# Nanobody variants against a Leptospira DUF192 protein

The target was a DUF192 domain-containing protein from Leptospira.

Target sequence: MFTRFCLSFLLFLVVVCKQAESFPSQTNTPEILFGSVADRVLKLEIANSPSTRATGLMYRTKLGEDEGMLFVFPRPDYLNFWMKNTLIPLSIGYFSEDMRLLESFDMKPNQTDEVYNASRPAMYALEVNQGWFAKHKIGKDAVLTLERKVSAKD

Starting nanobody, numbered sequentially and not by an antibody scheme: EVQLVESGGGLVQPGGSLRLSCAASGFTFSSSHMSWVRQAPGKGLEWIGFINASPRTYYNPSLESLVTISRDNSKNTLYLQMNSLRAEDTATYYCARDNLDPDKRFFWLKESVWGQGTTVTVSS

Modelled complex:
């Protein structure tokens, strides 16, 4: 009886320690800036490296009403996103190299059956709370504006 | 080795129909997400559509009335049905297996595994 309790406690601690060890260092602190789509202001977390783009908003439980993640790619290409380990209901907007909205999707959270394909080459992807584009009547050709220039680090 | 082999291309008259096939081997086809892509002569790539394992399909909005994607998991085969073909549908047609990494939120279409393509010519 005592041995079973110790084993369960050790397994729990090992799992917690491994999760803590995967935490990014201070050198991986997210870049934050303000932007807008049309005239709607957003506070953006920037994902412009292979590692930040790969993780995206995985495991997050909250995203503020006018907050988002802007994925910045090194060149335009066909992008395909899915909602693996992504718990927040999101919408994605794909933007051209000219920073114009190409298309958007509402994405079903926490599943791997759906892939959300850009039908045209995109250089940026913007993730916001699900329904944000529709709520603000933001459609094709809406302009993404950033307070400063950002580029992919790769 | 993963292989994708397209077939069923050829010459077809305007207004005609054609079904393309993609024979898959070297991976678990039934659980894979698959796409069709085309390239017209002298033009860039155009994504046609996608099918998942459920299956559910998604189409390029500009093509959605002209094409139907299906799969037969018992034959490891992906299909593209094209109807009411037009001269602008002349292209090389490729199937592609999506490269989904469980640790990544996205992939580029160029990171897919591609077939060699099959050529469709729509001409009087």
């Amino acid at each position: 009886m005592f041995t079973r309790f110790c084993l369960s406690f050790l397994l729990f601690l090992v799992v917690v320690c491994k999760q803590a060890e995967s935490f990014p260092s201070q050198t991986n602190t997210p870049e934050i800036l303000f932007g807008s789509v049309a005239d709607r202001v957003l506070k953006l977390e920037i994902a412009n490296s292979p590692s930040t783009r790969a993780t995206g908003l995985m495991y997050r439980t909250k995203l503020g009403e006018d907050e988002g993640m802007l994925f910045v790619f090194p060149r335009p290409d066909y992008l395909n996103f899915w909602m693996k380990n992504t718990l927040i209901p999101l919408s994605i907007g794909y933007f051209s190299e000219d920073m114009r909205l190409l298309e958007s999707f509402d994405m079903k959270p926490n599943q791997t059956d759906e892939v959300y394909n850009a039908s045209r080459p995109a250089m940026y992807a913007l993730e916001v709370n699900q329904g944000w584009f529709a709520k603000h009547k933001i459609g094709k050709d809406a302009v993404l504006t950033l307070e400063r220039k950002v580029s992919a680090k790769d | 080795e993963v292989q994708l082999v397209e077939s069923g291309g050829g010459l077809v008259q305007p207004g005609g129909s054609l079904r393309l096939s993609c024979a898959a081997s070297g991976f678990t086809f039934s659980s894979s997400h698959m796409s069709w892509v085309r390239q017209a002569p002298g033009k860039g790539l155009e994504w046609i559509g996608f099918i998942n394992a459920s299956p559910r399909t998604y189409y390029n909005p500009s093509l959605e009335s002209l094409v139907t994607i299906s799969r037969d998991n018992s034959k490891n085969t992906l299909y593209l049905q094209m109807n009411s073909l037009r001269a602008e549908d002349t292209a090389t047609y490729y199937c592609a297996r999506d490269n989904l990494d469980p640790d990544k939120r996205f992939f580029w279409l160029k990171e897919s595994v591609w077939g060699q393509g099959t050529t469709v010519t729509v001409s009087s």

All structures and binding effects described here were computed, and none was measured in an experiment.

## CDR3 around position 105

The first mutant was R105S+L109R. In the binder's CDR3, Arg105 lay against target Ala54, Met58, Phe81 and Thr86. Its side chain formed a salt bridge with target Glu127 and hydrogen bonds to Thr86 and the Trp82 backbone. Binder Leu109 rested on target Tyr78 and paired with its backbone. Predicted binding was far weaker than for the starting sequence. The mutant could not be placed reliably on the target, leaving no new contacts to interpret.

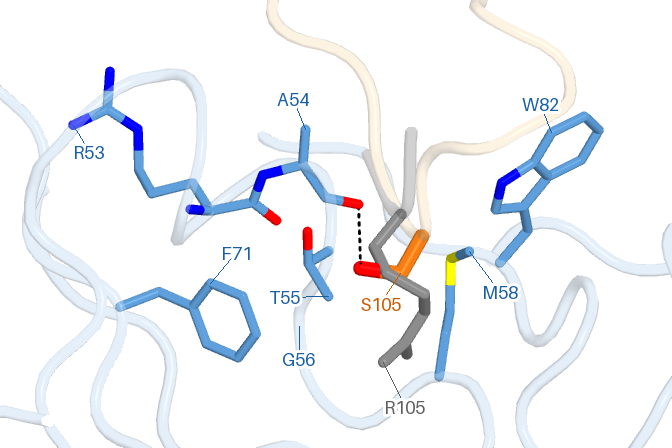
R105S near target Ala54, Met58 and Trp82, with the old side chain gray, the new one orange and target residues blue. These views use one predicted model apiece and draw its polar contacts as dashes; the description keeps to bonds found in a majority of the models.

L100Y+R105Y put tyrosines in place of the same arginine and of binder Leu100, which touched target Trp82 and Val115. This mutant ranked far worse and had no dependable binding geometry. Tyrosine offered bulk and a hydroxyl but no positive charge for target Glu127, a plausible cost that could not be separated from the effect of L100Y.

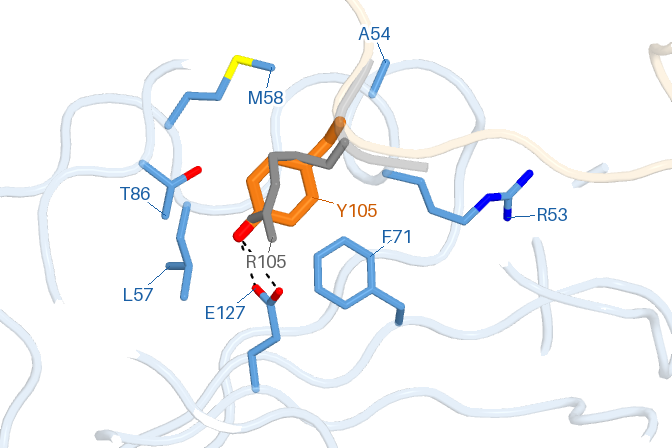
R105Y with target Ala54, Met58, Thr86 and Glu127.

R105N changed only the binder's arginine, trading its long reach toward target Glu127 for a short, neutral amide. Predicted affinity was much lower, and no convincing complex emerged. An edit at this position was therefore enough by itself to cause a large loss, probably because arginine supplied packing, hydrogen bonding and charge together.

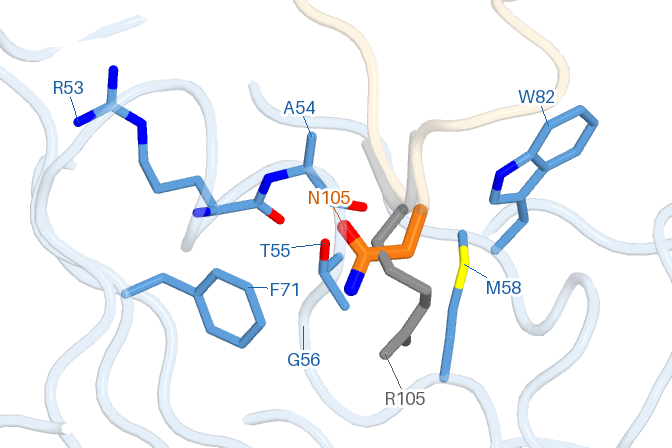
R105N beside target Arg53, Ala54, Met58 and Trp82.

In K104W+R105W, tryptophans replaced both the arginine and its binder neighbor Lys104, which touched target Ala54 and hydrogen-bonded through its backbone to target Trp82. The pair was predicted to be severely damaging. Its placement was uncertain, but large rings apparently could not stand in for these flexible, basic side chains.

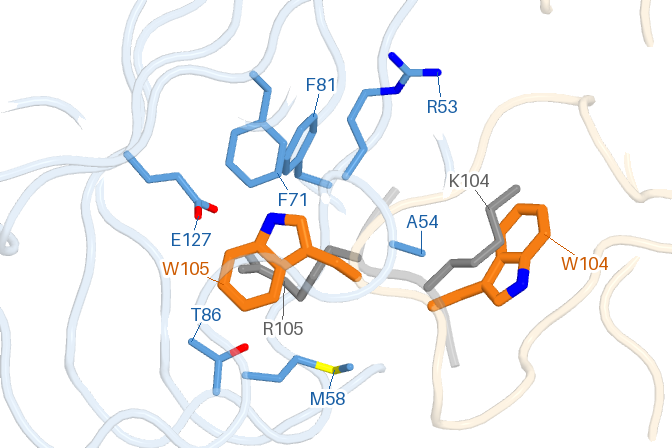
K104W+R105W among target Ala54, Met58, Phe81 and Glu127.

## CDR2 and the central CDR3 residues

F50L removed the ring of binder Phe50, a CDR2 residue lying across target Val115 and Asn117. The edit was predicted to be tolerated, with about the same ranking, and the parent sequence stayed unchanged. Leu50 only grazed target Asn117, and binder Phe107 lost a backbone hydrogen bond to target Asn80. A new bond from binder Tyr58 to the target Asp113 backbone may have offset those losses.

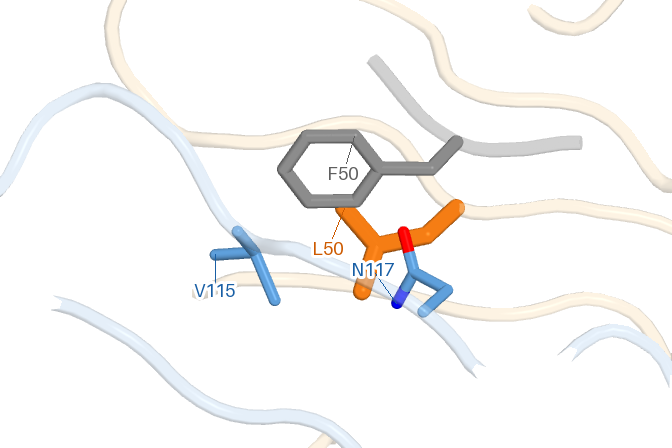
F50L opposite target Val115 and Asn117.

R56E+R105E reversed two binder charges, those of Arg56, which paired with target Glu114, and Arg105, which paired with target Glu127. The combination was computed to be highly unfavorable. No reliable bound structure was obtained, though in the original orientation each new glutamate would have faced another acid, making repulsion a reasonable explanation.

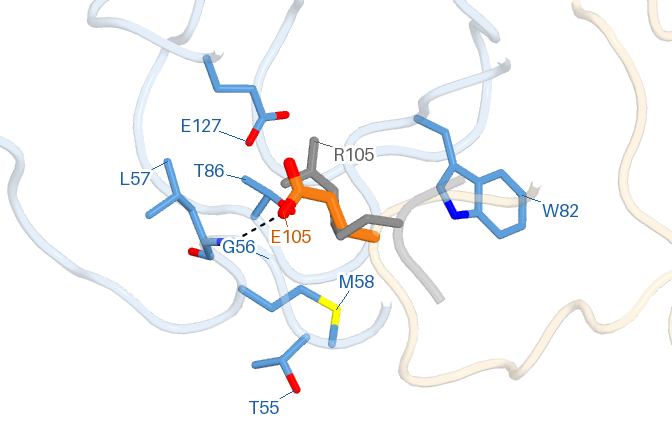
R105E with target Met58, Trp82, Thr86 and Glu127.

L100V shortened the binder leucine that contacted target Trp82 and Val115. It ranked better and became the parent sequence. Val100 kept only the Trp82 contact, while binder Tyr58 settled onto target Val115, and both it and Arg56 bonded to the target Asp113 backbone. Binder Trp47, Asn52 and Leu109 gave up some contacts. The smaller side chain may have let CDR2 seat differently, although this mixed exchange offered no clear cause.

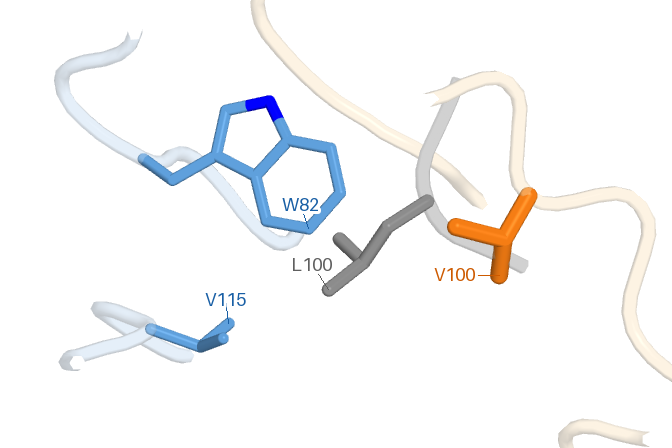
L100V next to target Trp82 and Val115.

On that background came P102Y+K104M. The backbone of binder Pro102 had hydrogen-bonded to target Lys84, and binder Lys104 had contacted target Ala54 and Trp82. Predicted binding was much weaker. Tyr102 lay against target Trp82 and Thr112 without the Lys84 bond, and Met104 retained the lysine's contacts. These modest changes hardly explained so large a drop, to which the loss of proline's rigidity or lysine's charge may have contributed.

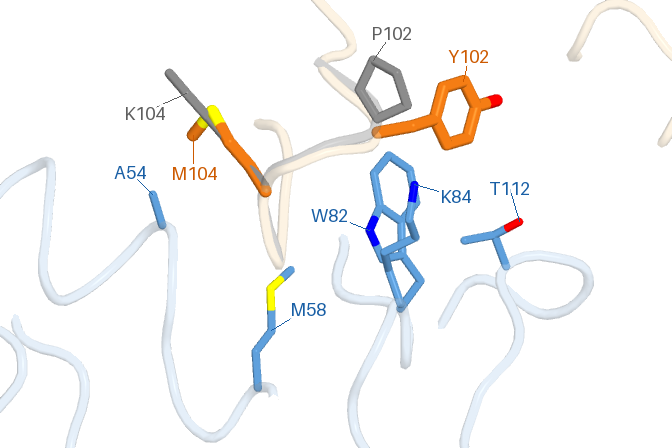
P102Y+K104M with target Ala54, Trp82, Lys84 and Thr112.

Y58Q+R105S altered binder Tyr58, which touched target Val115 and the Asp113 backbone, and again replaced the arginine that reached target Glu127. The mutant ranked far worse than the parent sequence. This time the complex could be inspected, and Gln58 bonded to the target Val115 backbone. Ser105 preserved the main-chain pairing with target Ala54 and Trp82 and bonded to the Arg53 and Ala54 backbones, but the arginine's packing and salt bridge were gone. Backbone bonding thus seemed insufficient here, though Y58Q might have shared the blame.

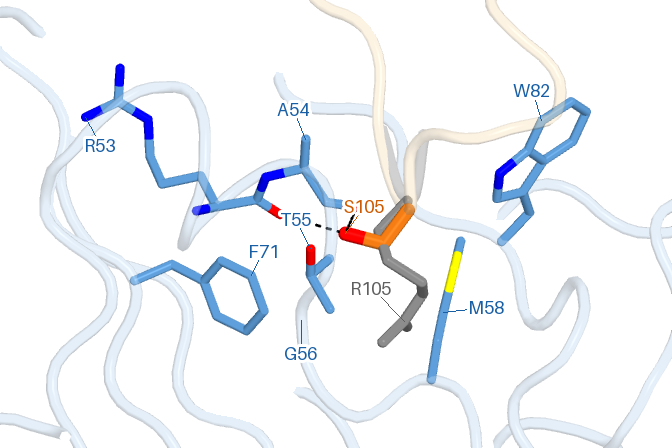
R105S alongside target Arg53, Ala54 and Trp82.

R105I+F107L placed aliphatic side chains at the binder's arginine site and at Phe107, which lay on target Asn80 and held it through backbone hydrogen bonds. Predicted affinity was far lower, with no trustworthy placement of the binder. Isoleucine could supply none of arginine's polar side-chain interactions, which probably mattered, while the effect of F107L remained unresolved.

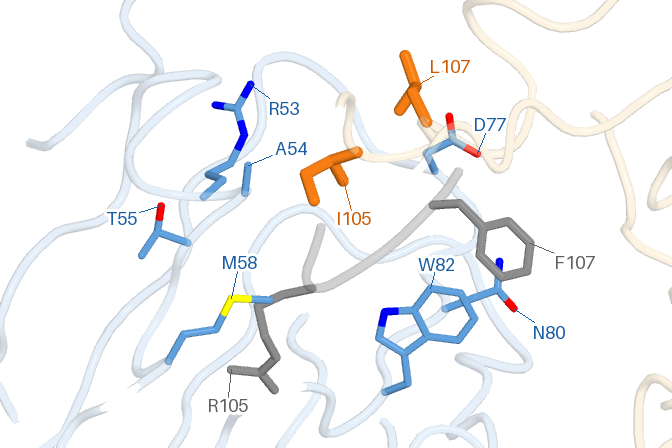
R105I+F107L laid onto the parent sequence's pose, near target Ala54, Met58, Asn80 and Trp82.

Y58R+F106Y edited both loops. Binder Tyr58 had contacted target Asp113 and Val115, and binder Phe106 had sat among target Arg53, Phe73 and Phe81. The pair was computed to be favorable, and both edits joined L100V in the parent sequence. Arg58 formed a salt bridge with target Glu114 and bonded to the Val115 backbone. Tyr106 kept the aromatic packing, touched target Ala54 and added a hydrogen bond to Arg53. Binder Asn52, Ser54 and Leu109 also gained hydrogen bonds. A cation beside an acidic loop and a hydroxyl on an already fitted ring both made chemical sense, but neither was tested alone.

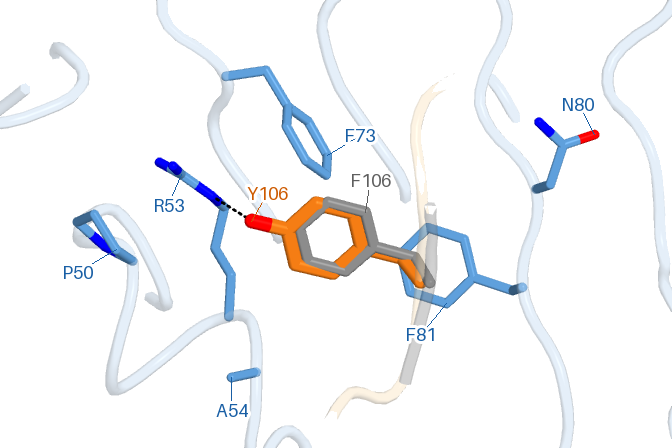
F106Y among target Arg53, Ala54, Phe73 and Phe81.

R58L+D103I exchanged two charged binder residues for hydrophobic ones. Arg58 had engaged target Glu114 and Val115, whereas Asp103 only brushed target Ala54 and Met58. This mutant ranked worse. Ile103 remained just as peripheral, and Leu58 lay on target Asn117. Binder Arg56 lost its salt bridge to target Glu114, and binder Asn52 and Ser54 lost their bonds to target Asp113. The thinning of this polar network seemed the likelier cause, without excluding D103I.

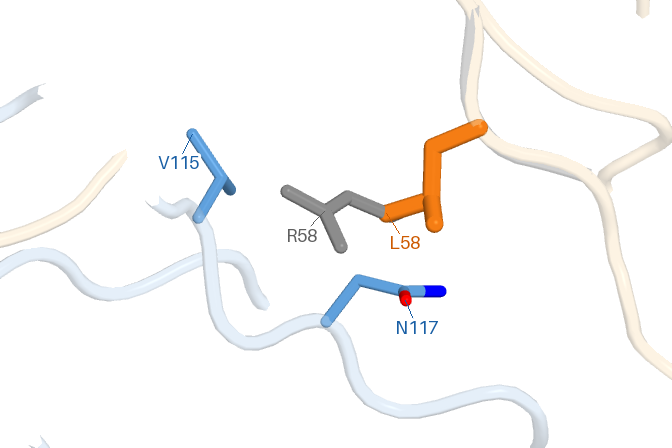
R58L near target Val115 and Asn117, with the old binder laid onto the new pose.

Next was N52D+F107M. Binder Asn52 had bonded to the target Asp113 backbone, and binder Phe107 now spanned target Asn80 and Val115. Predicted binding was weaker. Asp52 sat against target Glu114, while Met107 kept the main-chain pairing with target Asn80 but lost the ring's packing. Binder Ser54, Arg58 and Asn60 lost hydrogen bonds, though Asp98 gained one. Either the acid placed beside an acidic loop or the missing ring could have been responsible.

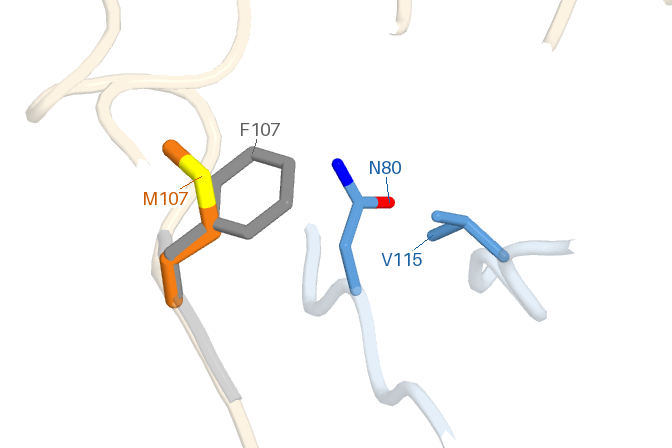
F107M beside target Asn80 and Val115.

## The end of CDR3 and the CDR2 flank

L109F enlarged the binder leucine that rested on target Tyr78 and paired with its backbone. Predicted affinity was essentially unchanged, and the edit was not kept. Phe109 still lay on Tyr78, with its backbone now bonding to target Asp77, and binder Asn60 lost a bond to target Ser119. The site appeared to accept either hydrophobic side chain without rewarding extra size.

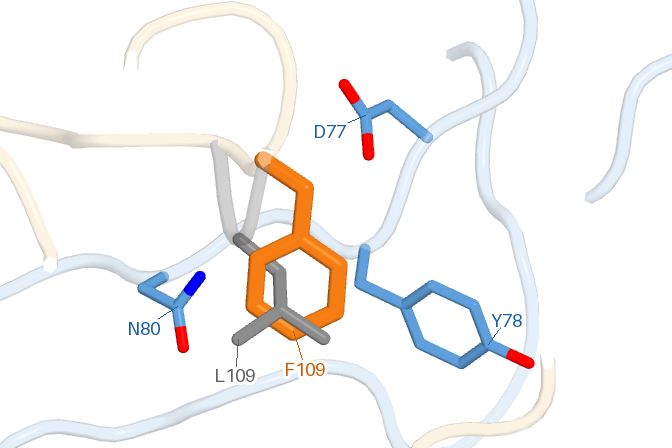
L109F with target Asp77, Tyr78 and Asn80.

W108L trimmed binder Trp108, which contacted target Phe73, Pro74, Asp77 and Leu79. The edit was predicted to be advantageous and was carried forward. Leu108 touched only target Phe73 and Asp77, while binder Lys110 gained packing against Asp77. Leucine may have fitted this edge more comfortably than the bulky indole, but the contacts alone did not account for the gain.

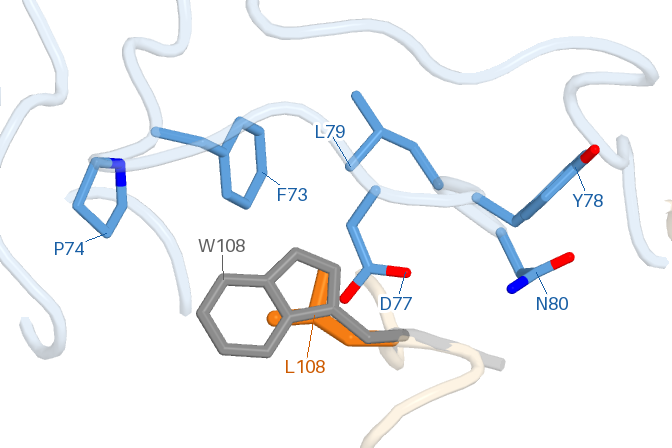
W108L against target Phe73, Pro74, Asp77 and Leu79.

N52S+K110S introduced serines at binder Asn52, then hydrogen-bonded to the backbone and side chain of target Asp113, and at binder Lys110, which leaned on target Asp77. Predicted binding was stronger, and this mutant became the parent sequence. Ser52 scarcely reached Asp113, whereas Ser110 bonded to Asp77 through both its backbone and its hydroxyl. Those short-range bonds were a plausible source of the gain, although the serines were not tested separately.

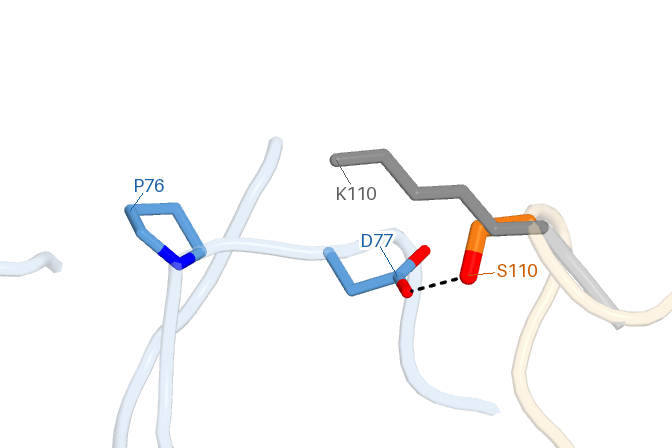
K110S near target Pro76 and Asp77.

S52R+R58M replaced binder Ser52, at the fringe of target Asp113, and binder Arg58, which now lay on target Tyr116 and bonded to the Val115 backbone. The mutant ranked far worse. Arg52 packed against target Asp113 and bonded to the Thr112 and Asp113 backbones. Met58 touched target Val115 without a hydrogen bond, and binder Trp47 lost contact with target Ser119. Crowding at binder position 52 or lost polarity at 58 may have outweighed the new bonds, but the size of the drop was not obvious from the contacts.

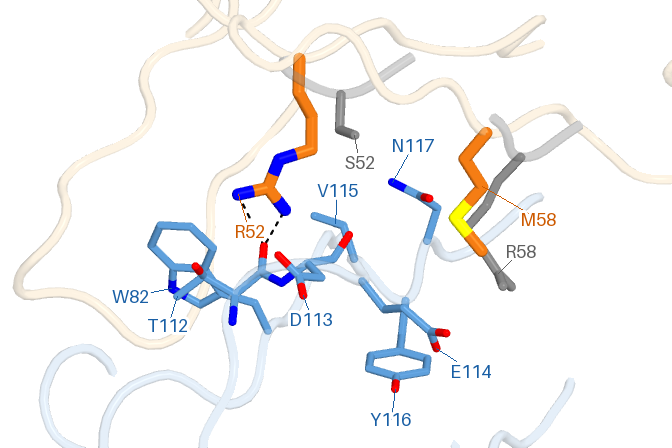
S52R+R58M along target Thr112, Asp113, Val115 and Tyr116.

## The whole interface

The best design overall carried N52S+Y58R+L100V+F106Y+W108L+K110S. It ranked far better than the starting sequence, and its interface was modelled with confidence.

Final sequence: EVQLVESGGGLVQPGGSLRLSCAASGFTFSSSHMSWVRQAPGKGLEWIGFISASPRTRYNPSLESLVTISRDNSKNTLYLQMNSLRAEDTATYYCARDNVDPDKRYFLLSESVWGQGTTVTVSS

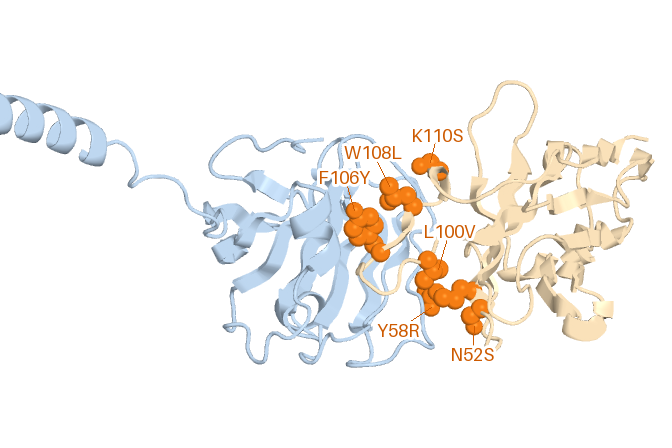
The final complex, with the target pale blue, the binder pale orange and side chains that differ from the start as orange spheres.

Above all, the predictions favored arginine at binder position 105, where it packed against target Met58 and Phe81 and reached Glu127. Every mutant lacking it ranked far worse, including the single edit to asparagine. Beside it, the preferred binder had aromatic rings, Tyr106 against target Arg53, Phe73 and Phe81, and Phe107 over target Asn80 and Val115. Backbone pairing from binder positions 105, 107 and 109 held this stretch along the target.

Around that core, the predictions favored moderate size in the binder, with valine over leucine at 100 and leucine over tryptophan at 108. Leucine and phenylalanine served about equally at 50 and 109. Serines at 52 and 110 were favored as a pair, the latter bonding to target Asp77. The target's acidic loop around Asp113 and Glu114 appeared to suit a polar, basic CDR2, supplied by binder Ser54, Arg56 and Arg58.

The clearest thing to avoid was replacing binder Arg105. With less certainty, because the edits came in pairs, the predictions also disfavored new acids in CDR2, leucine or methionine at binder position 58, arginine at 52, and replacing Pro102 and Lys104 together.